Mutating an antibody Fv against a bacterial DUF433 protein

The target was a bacterial DUF433 domain-containing protein: MTVLKSLDEKVYMRSLVTEIINGESYSYYPLGQYVVRAMGVCGDRPTFKYTRIEIAGVMERLAKGENVESIVLGFRGRVSREAIAEAIQVVTTHFLESLPILSAA

The starting antibody Fv, numbered sequentially along each chain, was: VH: QVQLQESGPGLVKPSETLSLTCTVSGFSLSGYDLHWVRQAPGKGLEWLGVIDYGGDTYYNTPFTSRLTISVDTSKNQFSLKLSSVTAADTAVYYCARDGFRNNYHWGQGTLVTVSS VL: EIVLTQSPDFQSVTPKEKVTITCRASQSVGYSLHWYQQKPDQSPKLLIKHANELESGIPSRFSGSGSGTDFTLTINSLEAEDAATYYCQQDYNDLWTFGQGTKLEIK

Modelled complex:
Amino acid sequence: MTVLKSLDEKVYMRSLVTEIINGESYSYYPLGQYVVRAMGVCGDRPTFKYTRIEIAGVMERLAKGENVESIVLGFRGRVSREAIAEAIQVVTTHFLESLPILSAA
Amino acid sequence: QVQLQESGPGLVKPSETLSLTCTVSGFSLSGYDLHWVRQAPGKGLEWLGVIDYGGDTYYNTPFTSRLTISVDTSKNQFSLKLSSVTAADTAVYYCARDGFRNNYHWGQGTLVTVSS
Amino acid sequence: EIVLTQSPDFQSVTPKEKVTITCRASQSVGYSLHWYQQKPDQSPKLLIKHANELESGIPSRFSGSGSGTDFTLTINSLEAEDAATYYCQQDYNDLWTFGQGTKLEIK
């Protein structure tokens, strides 16, 4: 319990990155190259870097059968195919890492 | 304090070009999407277009042939030009900024009347 | 183009009553739907962002709900100062559209 929480915090607590964009700070925790949790953006929920486009929203569109090309065109290149592929991998990886070890108890 | 202020002539003759400037203070124009919206008397809000932080412009379909949005970062200003105006272009014109940090700010609006 | 249709266009209401305004999008906008209040001779004021997030400084009697194509703005216990025109706005692909507006008057 306590050890697992500490390990998850250390793995998940990558360094906060701060970039200065046009004289103002943009601070975020990277989840990948394209996917971040930016402070003060969309309630700190995961978004694509430099956007207010939430990962969850794109996942919902994919789940409803919308193809990647349509999503990319709809955002006019603010979200790339590569970014969407990364988002899927990030979600999948974090989900798998969060699974408890099964026991026959 | 973030402020946006529209300025320009209040009266424009039909067939001429409507030209407005939005002067900003309290923030740098770079890093924000910059929008123009208008509202005809007694009517609703109508989005005209945007110049994004990368400098690309996107215009609402009815305005594609008449509208130009530009930015001058050295003056902290961005501008709207709407050519070939008619009485239907009489409206209050608003500038607004939109940033990926969820901070919308609007100007006070300026009335432009198109009349002979 | 994503069209937003509000209902009703106009409503006359008694103070303290619950008011519901709807916004329907012509295609899914996910949670990228925002609500504005506009009083005469004033700029629009953001009330609700991302369908259901109350903007800082806005009274808790305002709330929003919905996702995809159907959205609702609710005012619980209307106050006299809430007489205004309300607009929904989407920015799903960073291009804006507005609903036609709903005017609320106090009886």

All structures and effects on binding described here were predicted, and none was measured.

The first variant, heavy D52W, was predicted to bind about as tightly as the starting design and was not kept. Heavy Asp52, in CDR-H2, had formed a salt bridge with target Arg78. Tryptophan gave up that charge pair and lay against target Arg76 instead. An aromatic ring is a reasonable partner for the long, flat-ended side chain of arginine, so the new contact may have roughly paid for the old one.

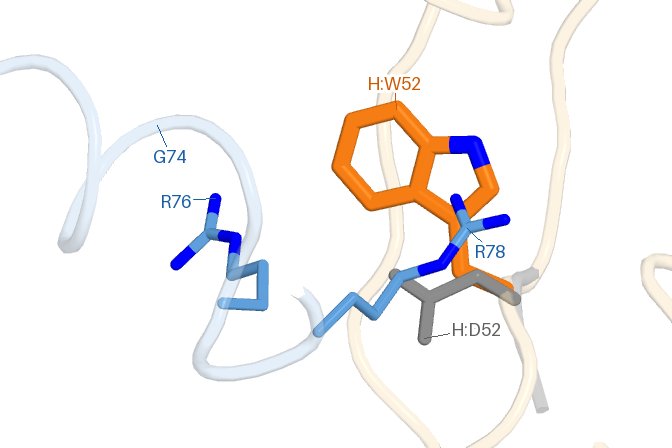
Heavy D52W is shown with target Gly74, Arg76 and Arg78, the old binder laid onto the new pose, with the old side chain gray, the new one orange and target residues blue. Throughout, dashed lines are the polar contacts of just the one model drawn; the description keeps to bonds found in a majority of the models.

Heavy D52Y likewise left predicted binding about the same. Tyrosine lost the salt bridge to target Arg78 but rested against target Arg76 and hydrogen-bonded to it. Elsewhere, light Ser28 gained a hydrogen bond to target Glu60, and light Tyr92 met target Gly57 and bonded to its backbone. These additions brought no clear advantage, so the starting design stayed in place.

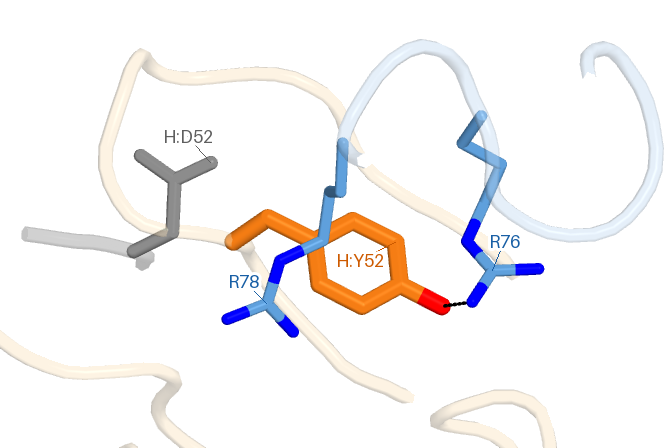
Heavy D52Y is shown with target Arg76 and Arg78.

With heavy D98S, in CDR-H3, predicted binding hardly moved, and the mutation was dropped. Heavy Asp98 had made a salt bridge with target Arg52, which the shorter, uncharged serine only grazed. Light Asp91 also paired with that arginine in the starting design, which may explain why the loss was tolerated.

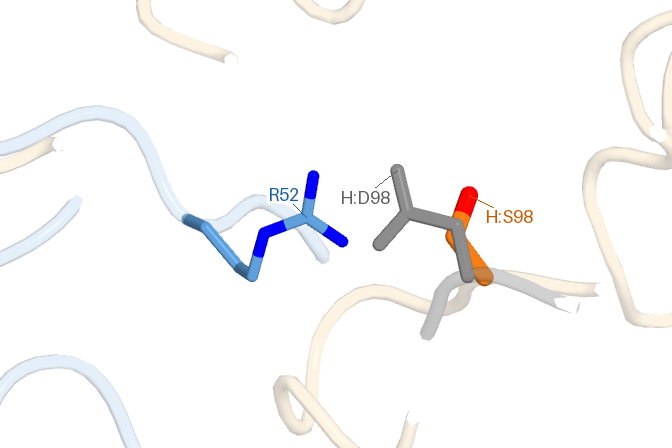
Heavy D98S appears beside target Arg52.

Heavy F27L, in CDR-H1, was predicted to bind neither more tightly nor more weakly. The phenylalanine had made no consistent contact with the target, whereas leucine leaned against target Glu24. A nonpolar side chain cannot pair with the charge of a glutamate, so this contact was probably worth little. Phenylalanine was retained.

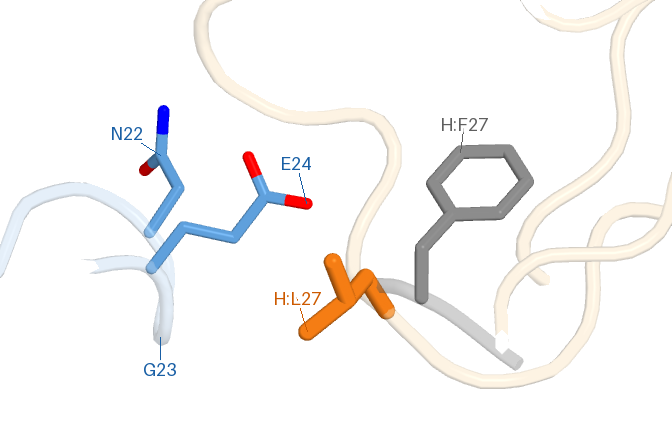
Heavy F27L is drawn with target Asn22, Gly23 and Glu24.

The prediction for heavy S30T, also in CDR-H1, was level with the starting design, and serine stayed. Heavy Ser30 hydrogen-bonded to target Asn22 through its backbone, and threonine did the same. A backbone bond can survive a conservative change of side chain, and the added methyl group found no contact of its own.

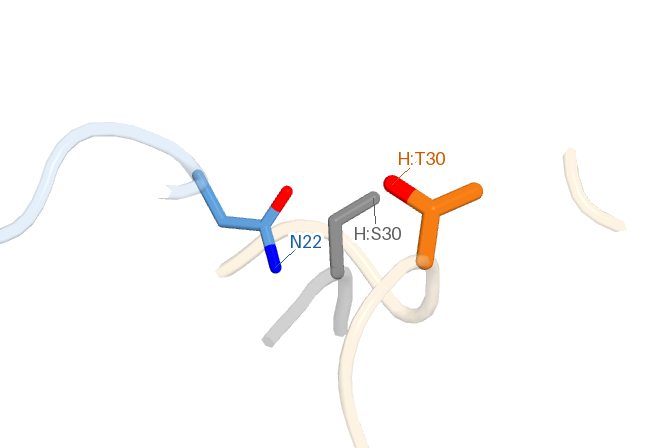
Heavy S30T is shown next to target Asn22.

Light Y31F, in CDR-L1, made no appreciable difference to predicted binding and was set aside. Light Tyr31 had no stable contact with the target, and phenylalanine merely brushed target Arg45 and Glu54. Removing the hydroxyl therefore broke no hydrogen bond across the interface, but it added little either.

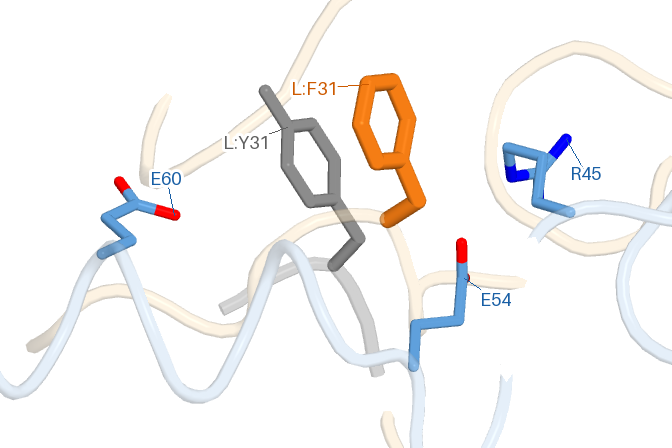
Light Y31F appears with target Arg45, Glu54 and Glu60.

Heavy Y58F was predicted to bind much as the starting design did and was not adopted. Either ring at this CDR-H2 position lay against target Arg76, suggesting that the contact did not need the hydroxyl. The salt bridge from heavy Asp52 to target Arg78 disappeared, another sign that this pair was dispensable.

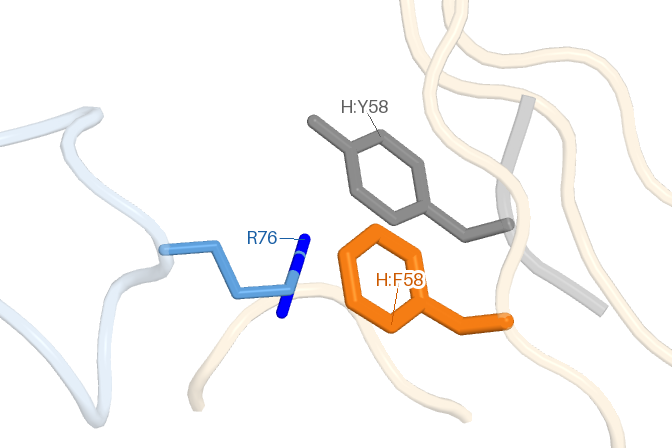
Heavy Y58F is drawn beside target Arg76.

Heavy G99N, in CDR-H3, was predicted to bind more tightly and became the best design so far. Asparagine preserved the backbone hydrogen bond that glycine had made to target Arg52, while nearby heavy Arg101 gained a contact with target Tyr26. The new side chain had no evident partner on the target, so the benefit may have been indirect. Glycine is unusually flexible, and replacing it could have steadied the loop.

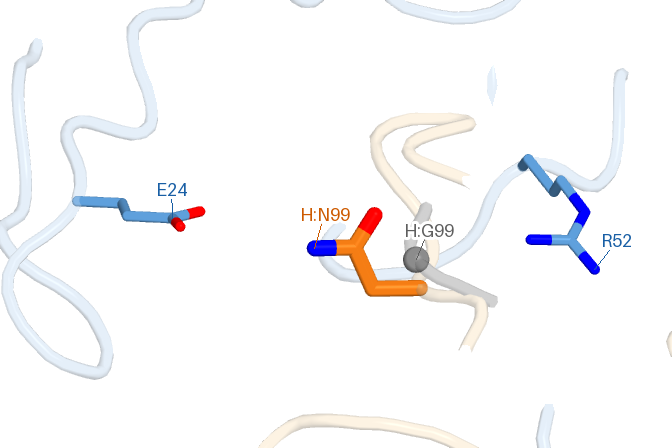
Heavy G99N is shown with target Glu24 and Arg52.

Added to that design, light Y92F left predicted binding essentially unchanged. Light Tyr92, in CDR-L3, had rested against target Arg61 and Phe75, and phenylalanine kept these contacts while also reaching target Gly57. Hydrogen bonds appeared from heavy Asn102 to the backbone of target Cys42 and from light Gln27 to target Arg61. The contacts did not explain the lack of improvement, and the variant was not carried forward.

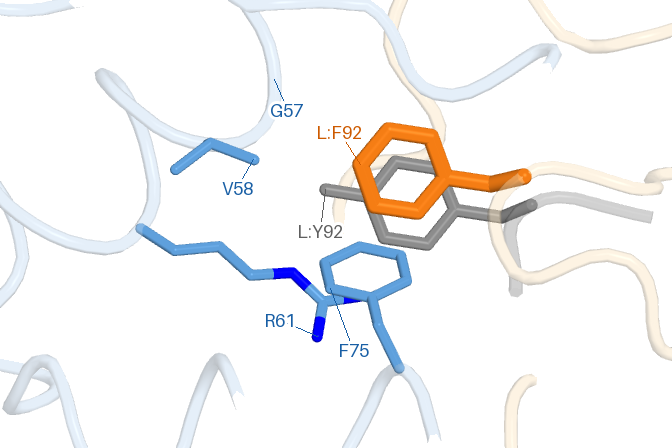
Light Y92F appears among target Gly57, Val58, Arg61 and Phe75.

Heavy S30T, now in the presence of heavy G99N, was predicted to bind about as tightly as the best design so far. The backbone hydrogen bond to target Asn22 persisted, and heavy Tyr53 picked up a contact with target Arg78. Threonine itself still offered the target nothing new, and serine was again retained.

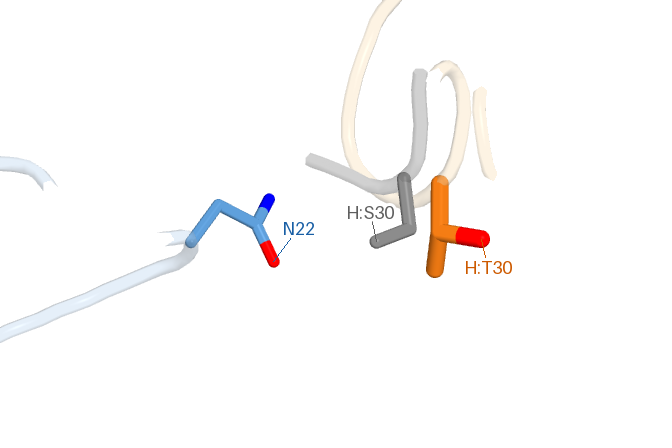
Heavy S30T is drawn with target Asn22.

The variant with heavy F100L was predicted to bind more tightly, and this mutation joined heavy G99N in the best design so far. Heavy Phe100, in CDR-H3, had nestled against target Tyr26, Tyr50 and Thr51. Leucine held those contacts and also met target Arg52, as phenylalanine had in the starting design. Heavy Arg101 shifted its contact from target Tyr26 to Gly40, heavy Tyr32 settled against target Glu24, and heavy Asp33 lost its salt bridge with target Arg78. Leucine is hydrophobic but smaller and more flexible than phenylalanine, so it may have fitted this tyrosine-lined patch more comfortably.

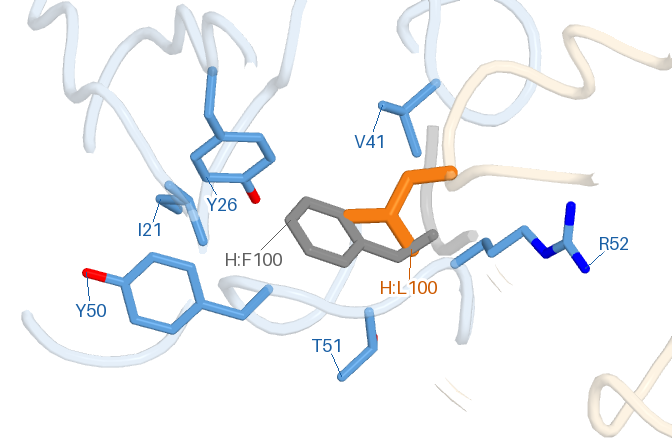
Heavy F100L is shown with target Ile21, Tyr26, Val41, Tyr50, Thr51 and Arg52.

Light Y31H produced no clear change in predicted binding, and the best design so far stood. In that design light Tyr31 lay against target Arg45, and histidine simply took over the contact. Although its ring can donate and accept hydrogen bonds, it formed none with the target here.

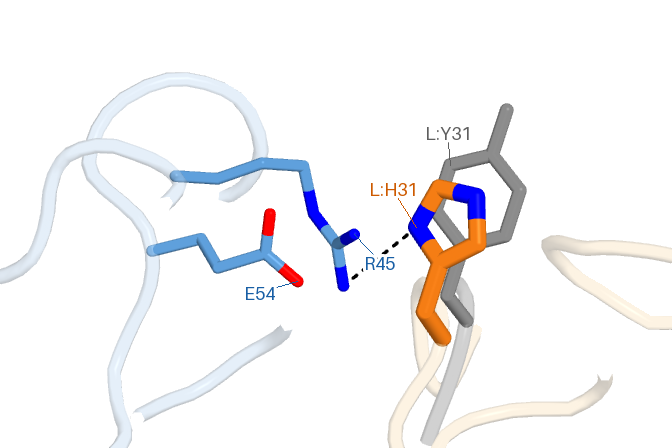
Light Y31H appears beside target Arg45 and Glu54.

Light L95E, in CDR-L3, was predicted to bind more weakly and was rejected. Light Leu95 had pressed against target Arg76, and glutamate replaced that contact with a salt bridge. Meanwhile, light Asn93 lost its backbone hydrogen bond to the same arginine. A charged group must shed water to enter an interface, and the new pair probably could not repay that cost along with the lost nonpolar contact and hydrogen bond.

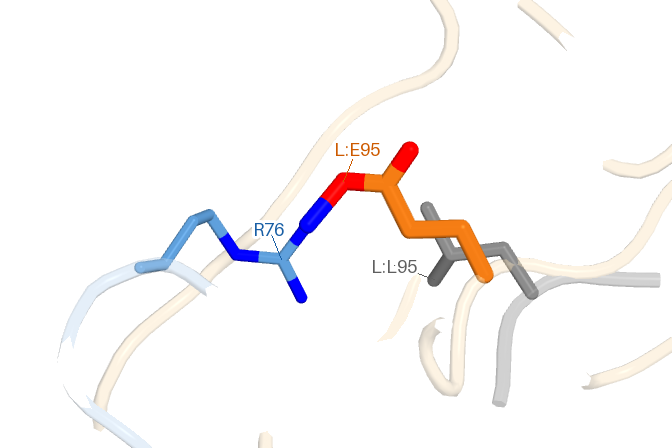
Light L95E is drawn next to target Arg76.

With light E53Q + D94Q, the antibody was predicted to bind more weakly, so neither mutation was kept. Light Glu53, in CDR-L2, had only skimmed target Gly43, and glutamine stayed at the fringe of target Cys42, Gly43 and Arg45. Light Asp94, in CDR-L3, had formed salt bridges with target Arg52 and Arg78. Glutamine there still touched target Arg78 and hydrogen-bonded to it, but the charge pairs were gone. Their loss was the likelier cause, although neither mutation was tested alone.

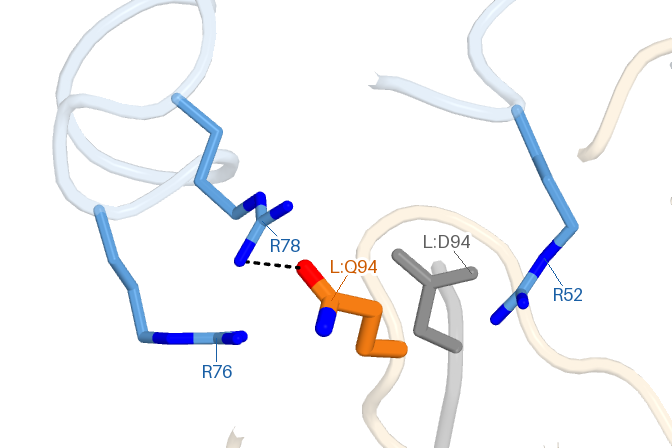
Light D94Q is shown with target Arg52, Arg76 and Arg78.

For light E53S, predicted binding stayed about level, and glutamate was retained. The glancing contact with target Gly43 vanished, and serine found no lasting partner. That this charge could be removed without penalty supported, but did not prove, the idea that light D94Q had weakened the preceding variant's predicted binding.

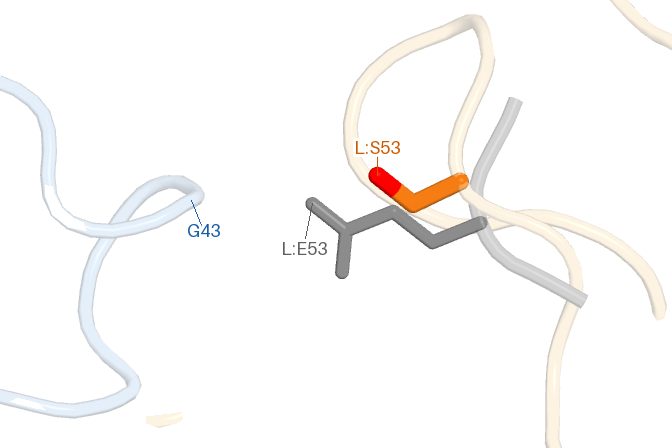
Light E53S appears with target Gly43.

Light Y92F, made this time on heavy G99N + F100L, was predicted to bind more tightly and was carried forward. Here light Tyr92 had contacted only target Phe75, whereas phenylalanine lay against target Ile53, Gly57, Arg61 and Phe75. Light Gln27 gained both a close contact and a hydrogen bond with target Arg61, and the backbone of light Ser28 bonded to that arginine too. Without its hydroxyl, the ring may have settled more fully into this partly nonpolar patch. The same mutation had been neutral before heavy F100L, suggesting that a change in one chain altered what the other could gain.

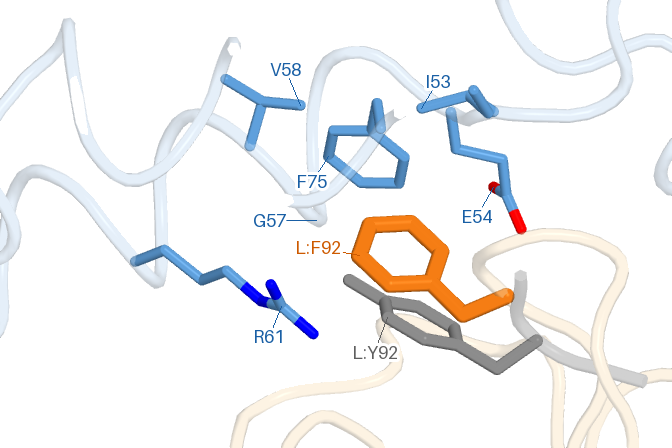
Light Y92F is drawn among target Ile53, Glu54, Gly57, Val58, Arg61 and Phe75.

Light G30A + Y31H, in CDR-L1, was predicted to bind more tightly and became the best design so far. Light Gly30 had scarcely reached target Gly57, while alanine sat against target Glu54. Light Tyr31 had lain against target Arg45 and Glu54. Histidine kept those contacts, hydrogen-bonded to both residues and added a backbone hydrogen bond to the glutamate. Elsewhere, light Gln27 moved its hydrogen bond from target Arg61 to Glu66, and light Glu53 lost a salt bridge to target Arg45 that had been present in the preceding design.

A compact ring able to donate and accept hydrogen bonds plausibly suited these oppositely charged neighbors. However, light Y31H alone had been neutral before light Y92F was adopted, and light G30A was never tried alone, so the credit belonged to the pair.

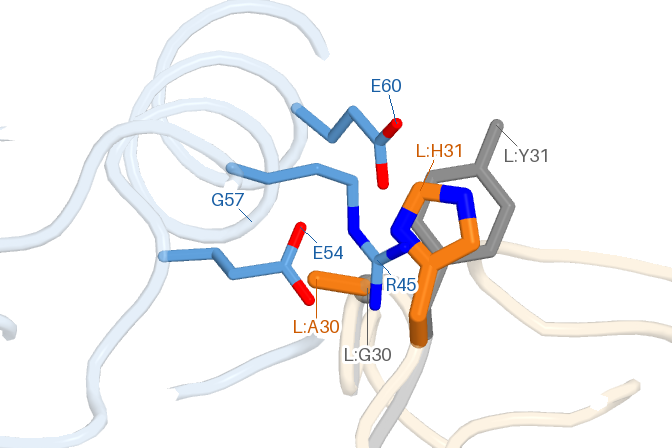
Light G30A + Y31H is shown with target Arg45, Glu54, Gly57 and Glu60.

The best design overall combined heavy G99N + F100L with light G30A + Y31H + Y92F. It was predicted to bind far more tightly than the starting design, and its interface was modelled with confidence.

Its sequence was: VH: QVQLQESGPGLVKPSETLSLTCTVSGFSLSGYDLHWVRQAPGKGLEWLGVIDYGGDTYYNTPFTSRLTISVDTSKNQFSLKLSSVTAADTAVYYCARDNLRNNYHWGQGTLVTVSS VL: EIVLTQSPDFQSVTPKEKVTITCRASQSVAHSLHWYQQKPDQSPKLLIKHANELESGIPSRFSGSGSGTDFTLTINSLEAEDAATYYCQQDFNDLWTFGQGTKLEIK

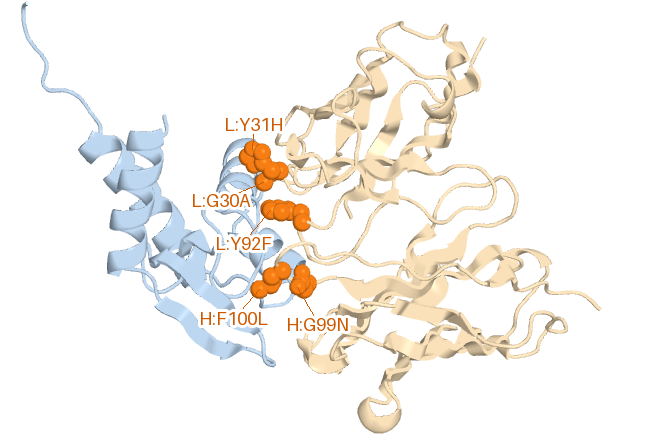
The whole final complex is shown with the target pale blue, the binder pale orange and the side chains that differ from the start as orange spheres.

Taken together, the predictions favored an interface carried by CDR-H3, CDR-L3 and CDR-L1. In the heavy chain, they preferred asparagine to glycine at position 99, with the backbone bond to target Arg52 intact, and a medium-sized hydrophobic leucine at position 100 against target Tyr26, Tyr50, Thr51 and Arg52. With those in place, they favored a nonpolar ring at light position 92, near target Ile53 and Phe75, followed by the small light Ala30 together with the hydrogen-bonding light His31 near target Arg45 and Glu54.

Charge was favored selectively on this arginine-rich surface. Light Asp94 appeared worth keeping for its salt bridges to target Arg52 and Arg78. Light Asp91 paired with target Arg52 and heavy Arg101 with target Glu24, though neither was tested by mutation, while the acids at heavy positions 52 and 98 and light position 53 could each be replaced with little predicted effect. Target Arg76 was better served by nonpolar light Leu95 and the backbone of light Asn93 than by a glutamate at light position 95. The changes to avoid, on these predictions, were adding that charge and neutralizing light Glu53 and Asp94 together, with the aspartate the likelier to matter.